User: What is the target, and where does the binder sit?

Model: It is a ParE-like toxin from a bacterial type II toxin-antitoxin system. The site covers a strand near its N-terminus, the neighbouring sheet, and nearby helices and loops. The structures and outcomes here all come from prediction, with no binding measured.

User: The target sequence is MWEVRGTARVAKNLKKLQRNIREVVNKGFAVLGQSPFKGKTLKGYSGLRSLAITAPGGEYRIVYTLKPEDKVVLVILVGPREGFYEQLKLLLE

The starting 66-residue minibinder is NKLFDGFFTIYINPNGTVTQFSEGDSEEELEKFLKATGRTKAELERSNAIMRKAMEELLEKIKKSQ

In silico complex, binder last:
Amino acid sequence: MWEVRGTARVAKNLKKLQRNIREVVNKGFAVLGQSPFKGKTLKGYSGLRSLAITAPGGEYRIVYTLKPEDKVVLVILVGPREGFYEQLKLLLE
Amino acid sequence: NKLFDGFFTIYINPNGTVTQFSEGDSEEELEKFLKATGRTKAELERSNAIMRKAMEELLEKIKKSQ
Repeated sequence: MWEVRGTARVAKNLKKLQRNIREVVNKGFAVLGQSPFKGKTLKGYSGLRSLAITAPGGEYRIVYTLKPEDKVVLVILVGPREGFYEQLKLLLE
Repeated sequence: NKLFDGFFTIYINPNGTVTQFSEGDSEEELEKFLKATGRTKAELERSNAIMRKAMEELLEKIKKSQ
């Protein structure tokens, strides 16, 4: 079991989600603790992976990086599939 | 310009539920978080240092791929 942590920005994003959507996203965090490599690598963003989440009302993405030597997952973005690359660009600029 | 703008706050419990704490929450919420996760403040700070290093390594990788 890998440790799964997030940034304060992710915590703020989770508070904006409807409860039923947040519950599905939280299960995605548990999946990452069990299977940290399950997310797809992101083209153009070396070191980042994205886990697809199907929730009520739409598709979401959990964007994260790994530190394998410490068995940690660091979540940097959670958001709907639509527009998430734009959010990611803003975050990383 | 900062990817990391605060205290890391998400812990995954063994049953798959999430215990959360956000920087800026009350001292009462911090105590609830530490109690729920079984962690001390010192352990949390060490984990935060690991997460900062992970962020630094990520930024280096992205820089090299650009």

What happens with threonine in place of the binder's Leu3 and leucine in place of Gln20?

Model: Leu3 rests on the target's Leu91, while Gln20 only grazes its Leu14 and Asn26. The variant ranks about the same, so the starting design remains the reference. Thr3 has no stable contact and Leu20 meets the target's Leu14, so a loss and a gain may cancel.

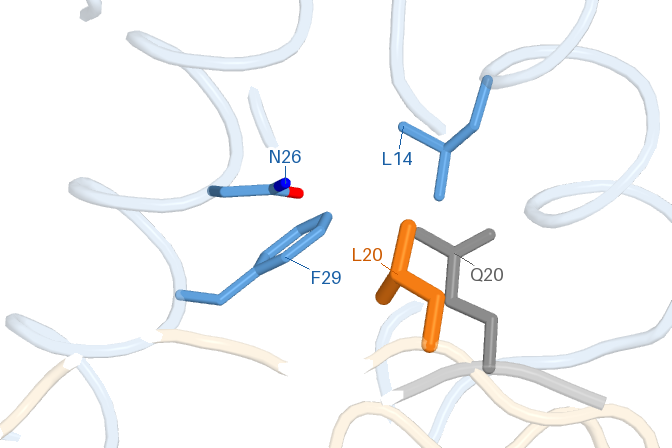
Leucine in place of Gln20 near the target's Leu14, Asn26 and Phe29, with the old side chain gray, the new orange and target residues blue. Dashes in these pictures mark polar contacts in a single prediction; a bond that most other predictions lack is treated as absent in the text.

User: And tyrosine in place of Gln66?

Model: Gln66 hydrogen-bonds to the backbone of the target's Gly44. Predicted affinity is essentially unchanged, and the reference stays. Tyrosine finds no lasting partner, suggesting that this terminal bond contributes little.

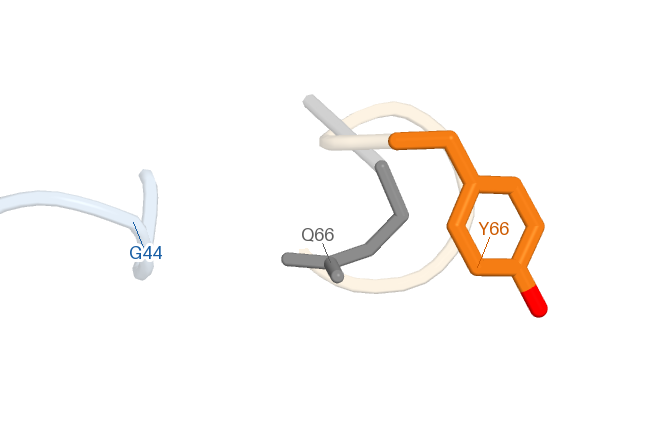
Tyrosine in place of Gln66, with the target's Gly44.

User: What about glutamate in place of Ile10 and glutamine in place of Met51?

Model: Ile10 lies against the target's Gly6, Val10, Leu14 and Phe29, and Met51 against its Arg5, Val72 and Leu74. This variant is a poorer predicted binder. Gln51 adds hydrogen bonds to the target's Arg5 and Gly6, but Glu10 keeps only Phe29. A charge in that hydrophobic patch is a plausible cost, though neither edit is isolated.

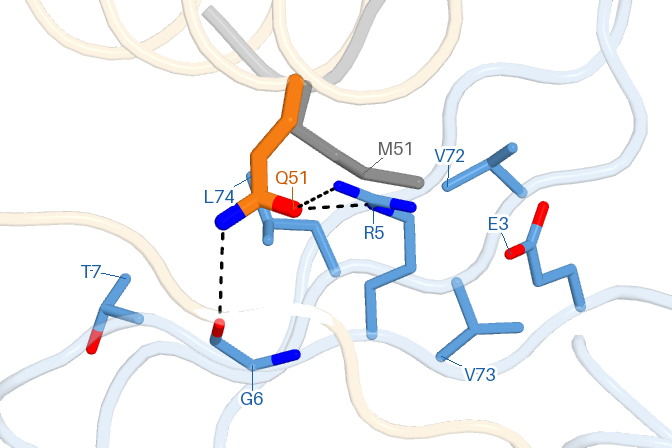
Glutamine in place of Met51, with the target's Arg5, Gly6, Val72 and Leu74.

User: Leucine in place of both Phe4 and Phe8?

Model: Phe4 brushes the target's Thr7. Phe8 lies along its Arg5, Gly6 and Thr7, with a backbone hydrogen bond to Arg5. The pair ranks far better and becomes the reference. Leu4 has no steady contact, while Leu8 reaches the target's Val10 and Ala11. Backbone bonds now join binder Gly6, Leu8 and Ile10 to target Ala8, Gly6 and Val4, respectively. The smaller side chains may let the strands pair more closely.

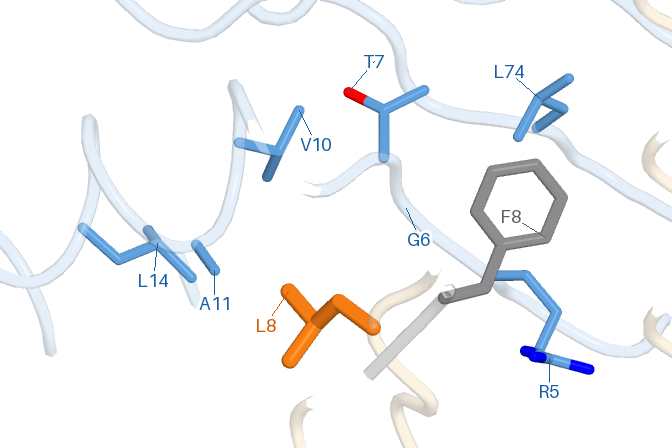
Leucine in place of Phe8, with the target's Arg5, Gly6, Thr7, Val10 and Ala11.

User: Threonine in place of Ser22 and valine in place of Leu58?

Model: Ser22 skims the target's Ala11, and Leu58 sits against its Gly47, Leu48 and Thr65. Together the edits are expected to reduce affinity. Thr22 gains packing on the target's Ala8 and Ala11, but Val58 retains only Thr65, perhaps because it is too short to span the patch.

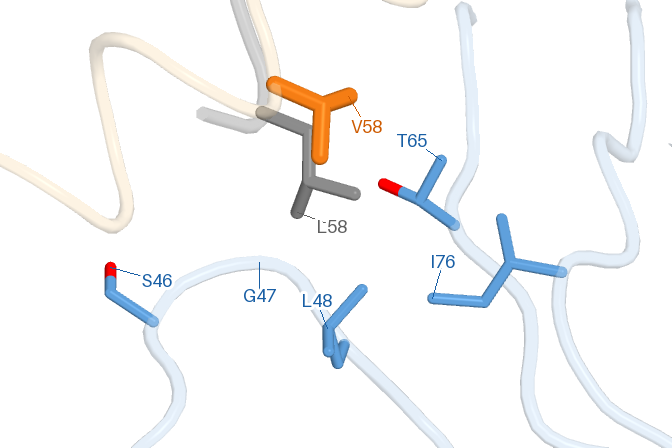
Valine in place of Leu58, with the target's Gly47, Leu48 and Thr65.

User: Methionine in place of Leu3 and arginine in place of Met51?

Model: Leu3 contacts the target's Leu91, and Met51 its Arg5, Val72 and Leu74. The result ranks far worse. Met3 keeps Leu91, but Arg51 loses the hydrophobic partners and puts positive charge beside the target's Arg5. Repulsion could explain this, and the binder's Gly6 also loses its backbone bond.

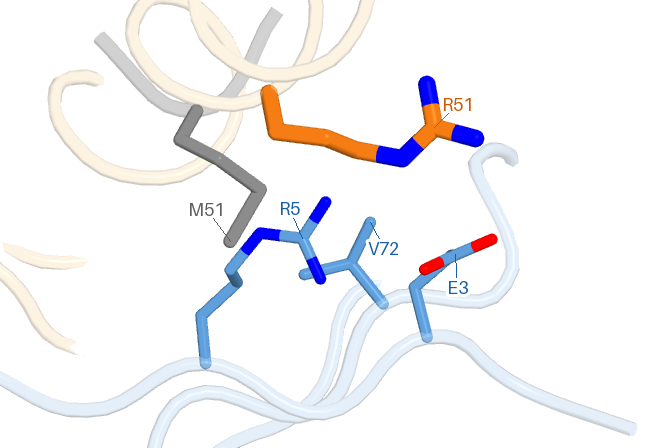
Arginine in place of Met51 near the target's Glu3, Arg5 and Val72, with the old binder overlaid on the new pose.

User: How about valine in place of Leu3 and asparagine in place of Ile50?

Model: Leu3 leans on the target's Leu91, and Ile50 on its Lys67 and Asp70. This is a much poorer predicted binder. Val3 still reaches Leu91, whereas Asn50 hardly meets Lys67. Asparagine's weak preference for helices may matter here, though the edits cannot be separated.

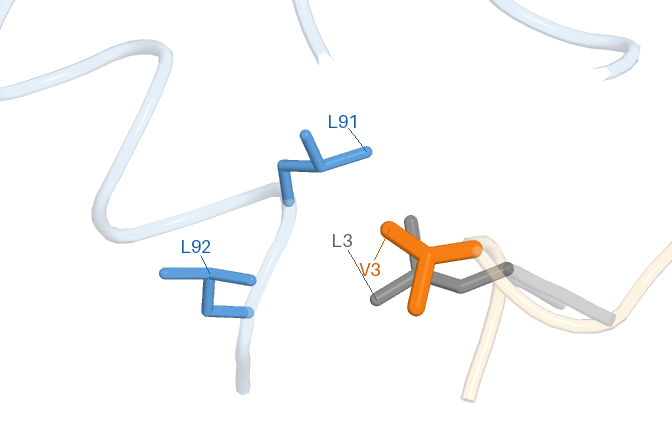
Valine in place of Leu3, with the target's Leu91 and Leu92.

User: Isoleucine in place of Ala54?

Model: Ala54 sits in a binder helix against the target's Lys67. The variant ranks worse. Ile54 adds contact with the target's Val72, but the binder's Ile50 loses Lys67 and its Leu8 loses Val10. The branched side chain may crowd a spot that alanine already fits.

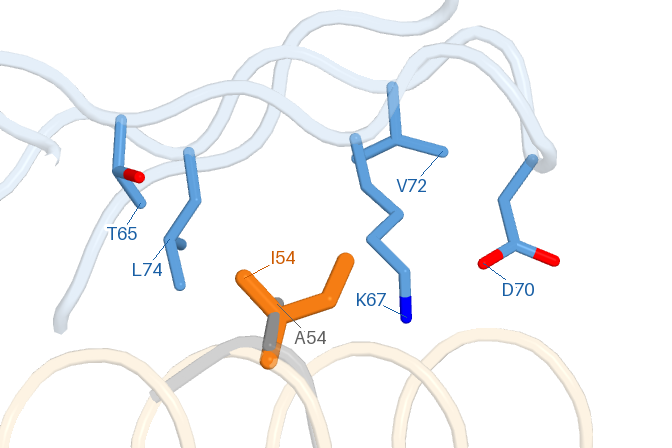
Isoleucine in place of Ala54, with the target's Lys67, Asp70 and Val72.

User: Glutamine in place of Gly6 and valine in place of Ile62?

Model: The binder's Gly6 bonds backbone to backbone with the target's Ala8, and Ile62 nestles against the target's Tyr45, Leu48 and Leu92. The edits are expected to reduce affinity sharply. Gln6 loses the bond and Val62 loses Leu48. The loop may need glycine's flexibility, the patch may need isoleucine's reach, or both.

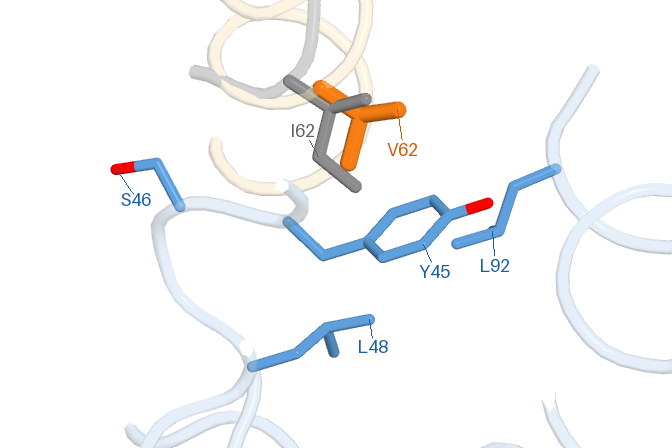
Valine in place of Ile62, with the target's Tyr45, Leu48 and Leu92.

User: Methionine in place of Phe7 and aspartate in place of Ser65?

Model: Phe7 lightly touches the target from Arg5 to Ala8, and Ser65 grazes its Gly44 and Ser46. The variant ranks far worse. Both new residues remain marginal, and the binder's Ile50 slips off the target's Lys67 and Asp70. The contacts do not readily explain so large a drop.

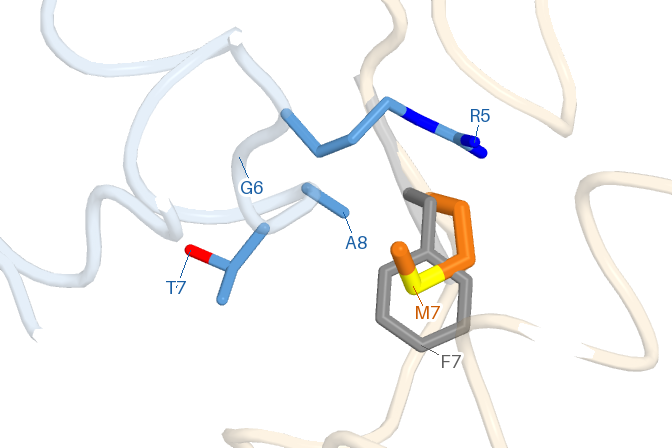
Methionine in place of Phe7, with the target's Arg5, Gly6, Thr7 and Ala8.

User: Tyrosine in place of Arg39?

Model: In this reference, Arg39 makes only slight contact with the target's Glu3. Tyrosine gives a poorer predicted binder. It brushes the target's Glu3 and Arg5, while the binder's Leu8, Ser47 and Asn48 lose hydrogen bonds to that pair. Losing a positive charge near Glu3 may unsettle this polar network.

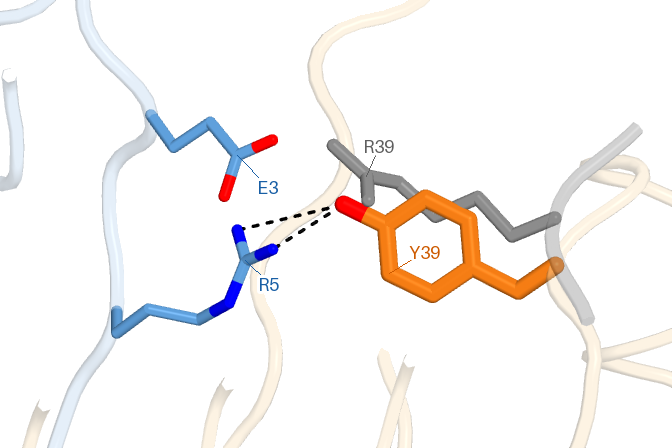
Tyrosine in place of Arg39, with the target's Glu3 and Arg5.

User: Lysine in place of Leu8 and serine in place of Asn48?

Model: Leu8 bonds through its backbone to the target's Arg5 and Gly6 and lies against its Val10 and Ala11. Asn48 hydrogen-bonds to the same arginine. The combination ranks worse. Ser48 preserves that bond, but Lys8 pairs with the target's Ala8 instead, and the binder's Ile10 loses Val4. The strand seems to shift, possibly because lysine suits the hydrophobic surface poorly.

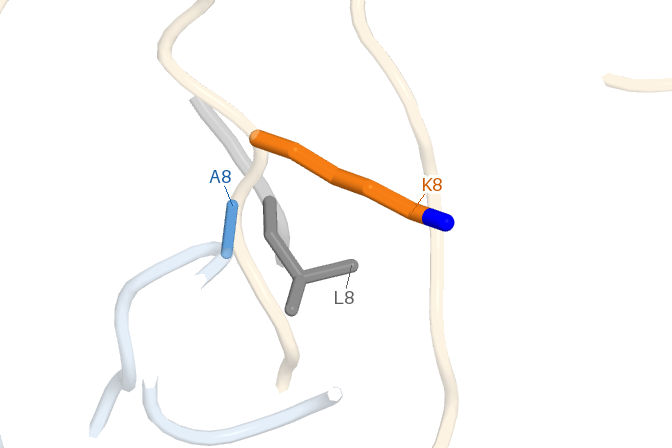
Lysine in place of Leu8 near the target's Ala8, with the old binder overlaid on the new pose.

User: Phenylalanine in place of Leu8 and methionine in place of Ile62?

Model: Leu8 covers the target's Gly6, Val10 and Ala11, and Ile62 its Tyr45, Leu48 and Leu92. A large loss of affinity is predicted. Phe8 keeps its backbone bonds and adds the target's Thr7 and Leu14, while Met62 loses Leu48. More contact need not mean a better fit, though either edit could be responsible.

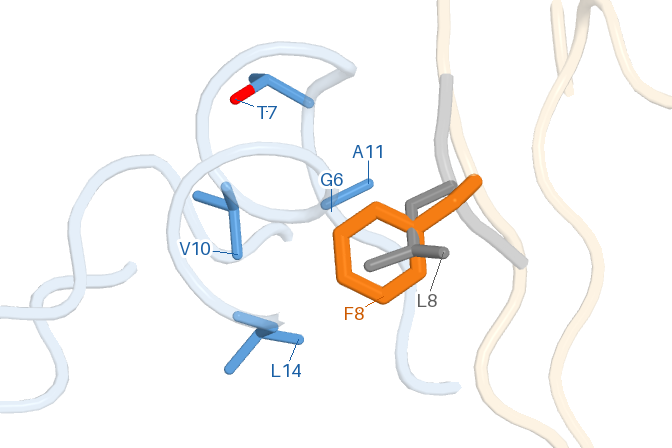
Phenylalanine in place of Leu8, with the target's Thr7, Val10, Ala11 and Leu14.

User: Phenylalanine in place of Gln20?

Model: Gln20 now hydrogen-bonds to the target's Asn26. The edit is expected to reduce affinity. Phe20 settles on the target's Ala11 and Leu14, the pose shifts, and the backbone bonds between the strands rearrange. Leucine was tolerated here in an earlier pair of edits, so the ring's bulk may be the problem.

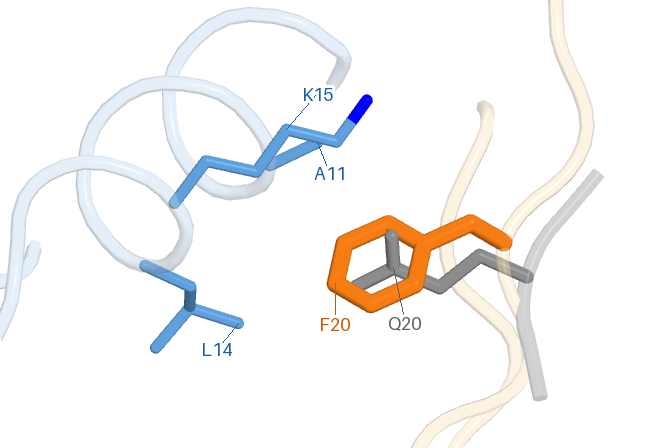
Phenylalanine in place of Gln20 near the target's Ala11, Leu14 and Lys15, with the old binder overlaid on the new pose.

User: Asparagine in place of Arg39 and aspartate in place of Gln66?

Model: Arg39 skims the target's Glu3, and Gln66 its Gly44. This variant ranks worse. Neither replacement holds a contact. As with tyrosine at 39, the missing positive charge near Glu3 may contribute.

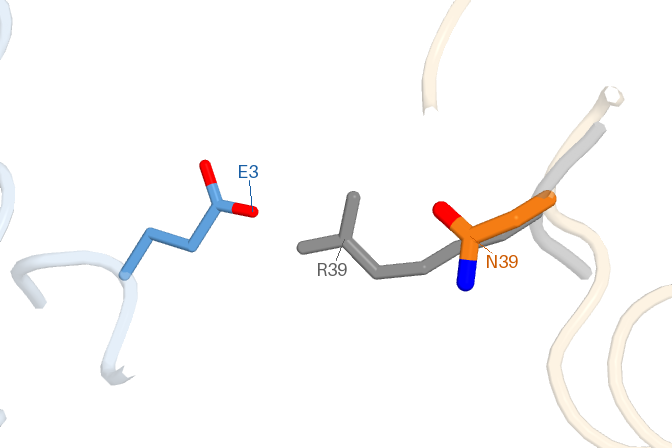
Asparagine in place of Arg39, with the target's Glu3.

User: Histidine in place of Asn1 and arginine in place of Ile50?

Model: Asn1 has no stable partner, and Ile50 rests on the target's Lys67 and Asp70. The variant is a better predicted binder and becomes the reference. His1 lies on the target's Leu92 and hydrogen-bonds to its Glu93 backbone. The binder's Lys2 now meets the target's Arg9 and Leu91 and bonds to its Leu90 backbone. Arg50 only grazes Asp70, so the anchored N-terminus is a likely explanation, although arginine also suits a helix.

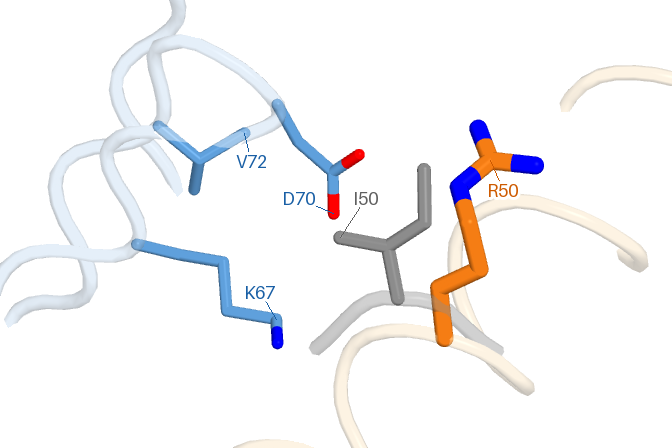
Arginine in place of Ile50, with the target's Lys67, Asp70 and Val72.

User: Tryptophan in place of His1 and asparagine in place of Gln66?

Model: His1 engages the target's Leu92 and Glu93, and Gln66 bonds to its Gly44 backbone here. The pair ranks worse. Trp1 keeps Leu92 but loses the hydrogen bond, the binder's Lys2 loses its hold, and Asn66 has no steady partner. Since losing the Gly44 bond mattered little before, the loosened N-terminus seems the likelier cause.

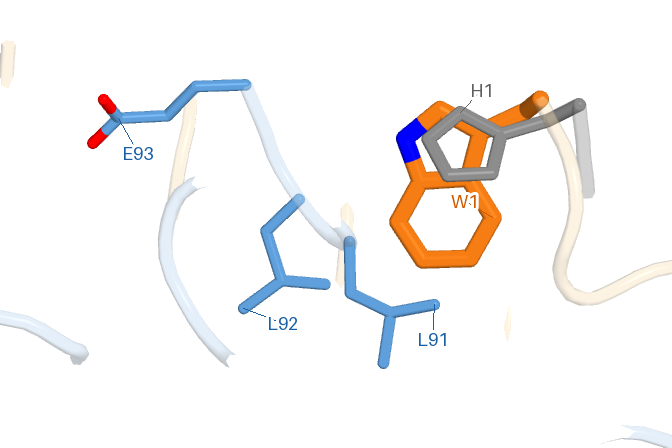
Tryptophan in place of His1, with the target's Leu91, Leu92 and Glu93.

User: Serine in place of Met51?

Model: Met51 presses against the target's Arg5 and Val72. The edit is expected to enhance affinity, and the variant becomes the reference. Ser51 hydrogen-bonds to Arg5, although the binder's Leu8 and Ser47 lose their bonds to it. A small, neutral polar group may give the arginine both room and a partner. Glutamine also bonded there, but it is larger and came with Glu10.

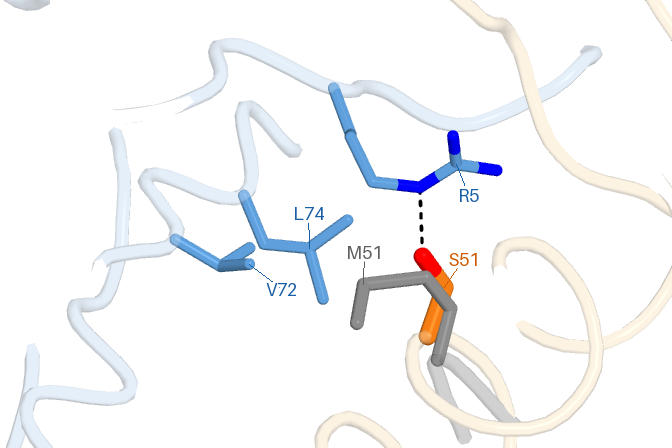
Serine in place of Met51, with the target's Arg5, Val72 and Leu74.

User: Arginine in place of Lys2 and alanine in place of Ile12?

Model: Lys2 lies against the target's Arg9 and Leu91 and bonds to its Leu90 backbone, while Ile12 touches its Ala30. This is a far poorer predicted binder. Arg2 keeps Leu90 and Leu91 but no longer packs on Arg9, though their like charges stay close. Ala12 still meets Ala30, but its smaller side chain may bury less surface and support the binder's strand less well.

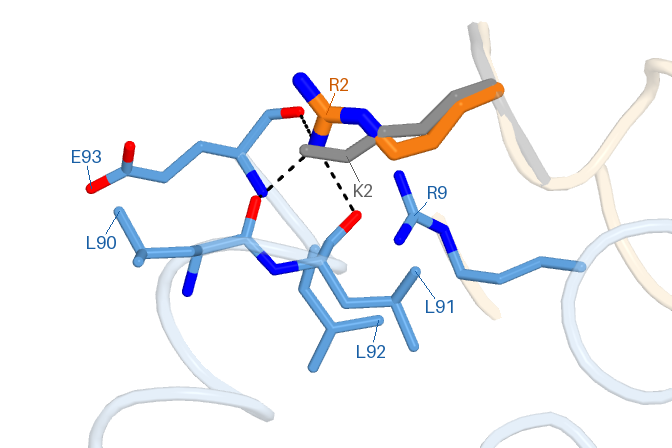
Arginine in place of Lys2, with the target's Arg9, Leu90 and Leu91.

User: Which design is best overall?

Model: The one carrying His1, Leu4, Leu8, Arg50 and Ser51. It ranks far better than the start, with a confidently predicted interface.

Its sequence is HKLLDGFLTIYINPNGTVTQFSEGDSEEELEKFLKATGRTKAELERSNARSRKAMEELLEKIKKSQ

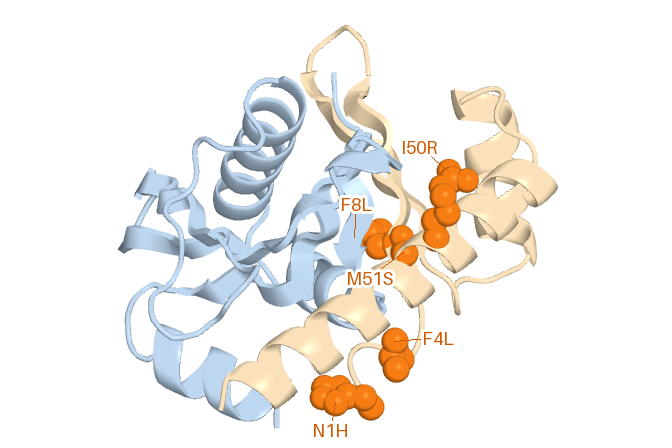
The final complex, with the target pale blue, the binder pale orange and side chains that differ from the start as orange spheres.

User: So what does this target want from a binder?

Model: The predictions favor a strand paired with the target's Val4 to Ala8, using binder Gly6, Leu8 and a hydrophobic Ile10, with Ile12 beyond. On the binder's helix, they favor neutral polar residues at 48 and 51 facing the target's Arg5, a small Ala54, and Met55, Leu58 and Ile62 covering the hydrophobic surface around the target's Leu48, Leu74, Ile76 and Leu92. Binder Arg39 complements the target's Glu3, and His1 and Lys2 hold the target's C-terminus.

They disfavor charges at binder positions 8 and 10, positive charge at 51, extra bulk at 54, an aromatic ring at 20, and shorter side chains at 58 and 62. Many of these preferences come from paired edits, so the single edits at 20, 39, 51 and 54 give the clearest evidence.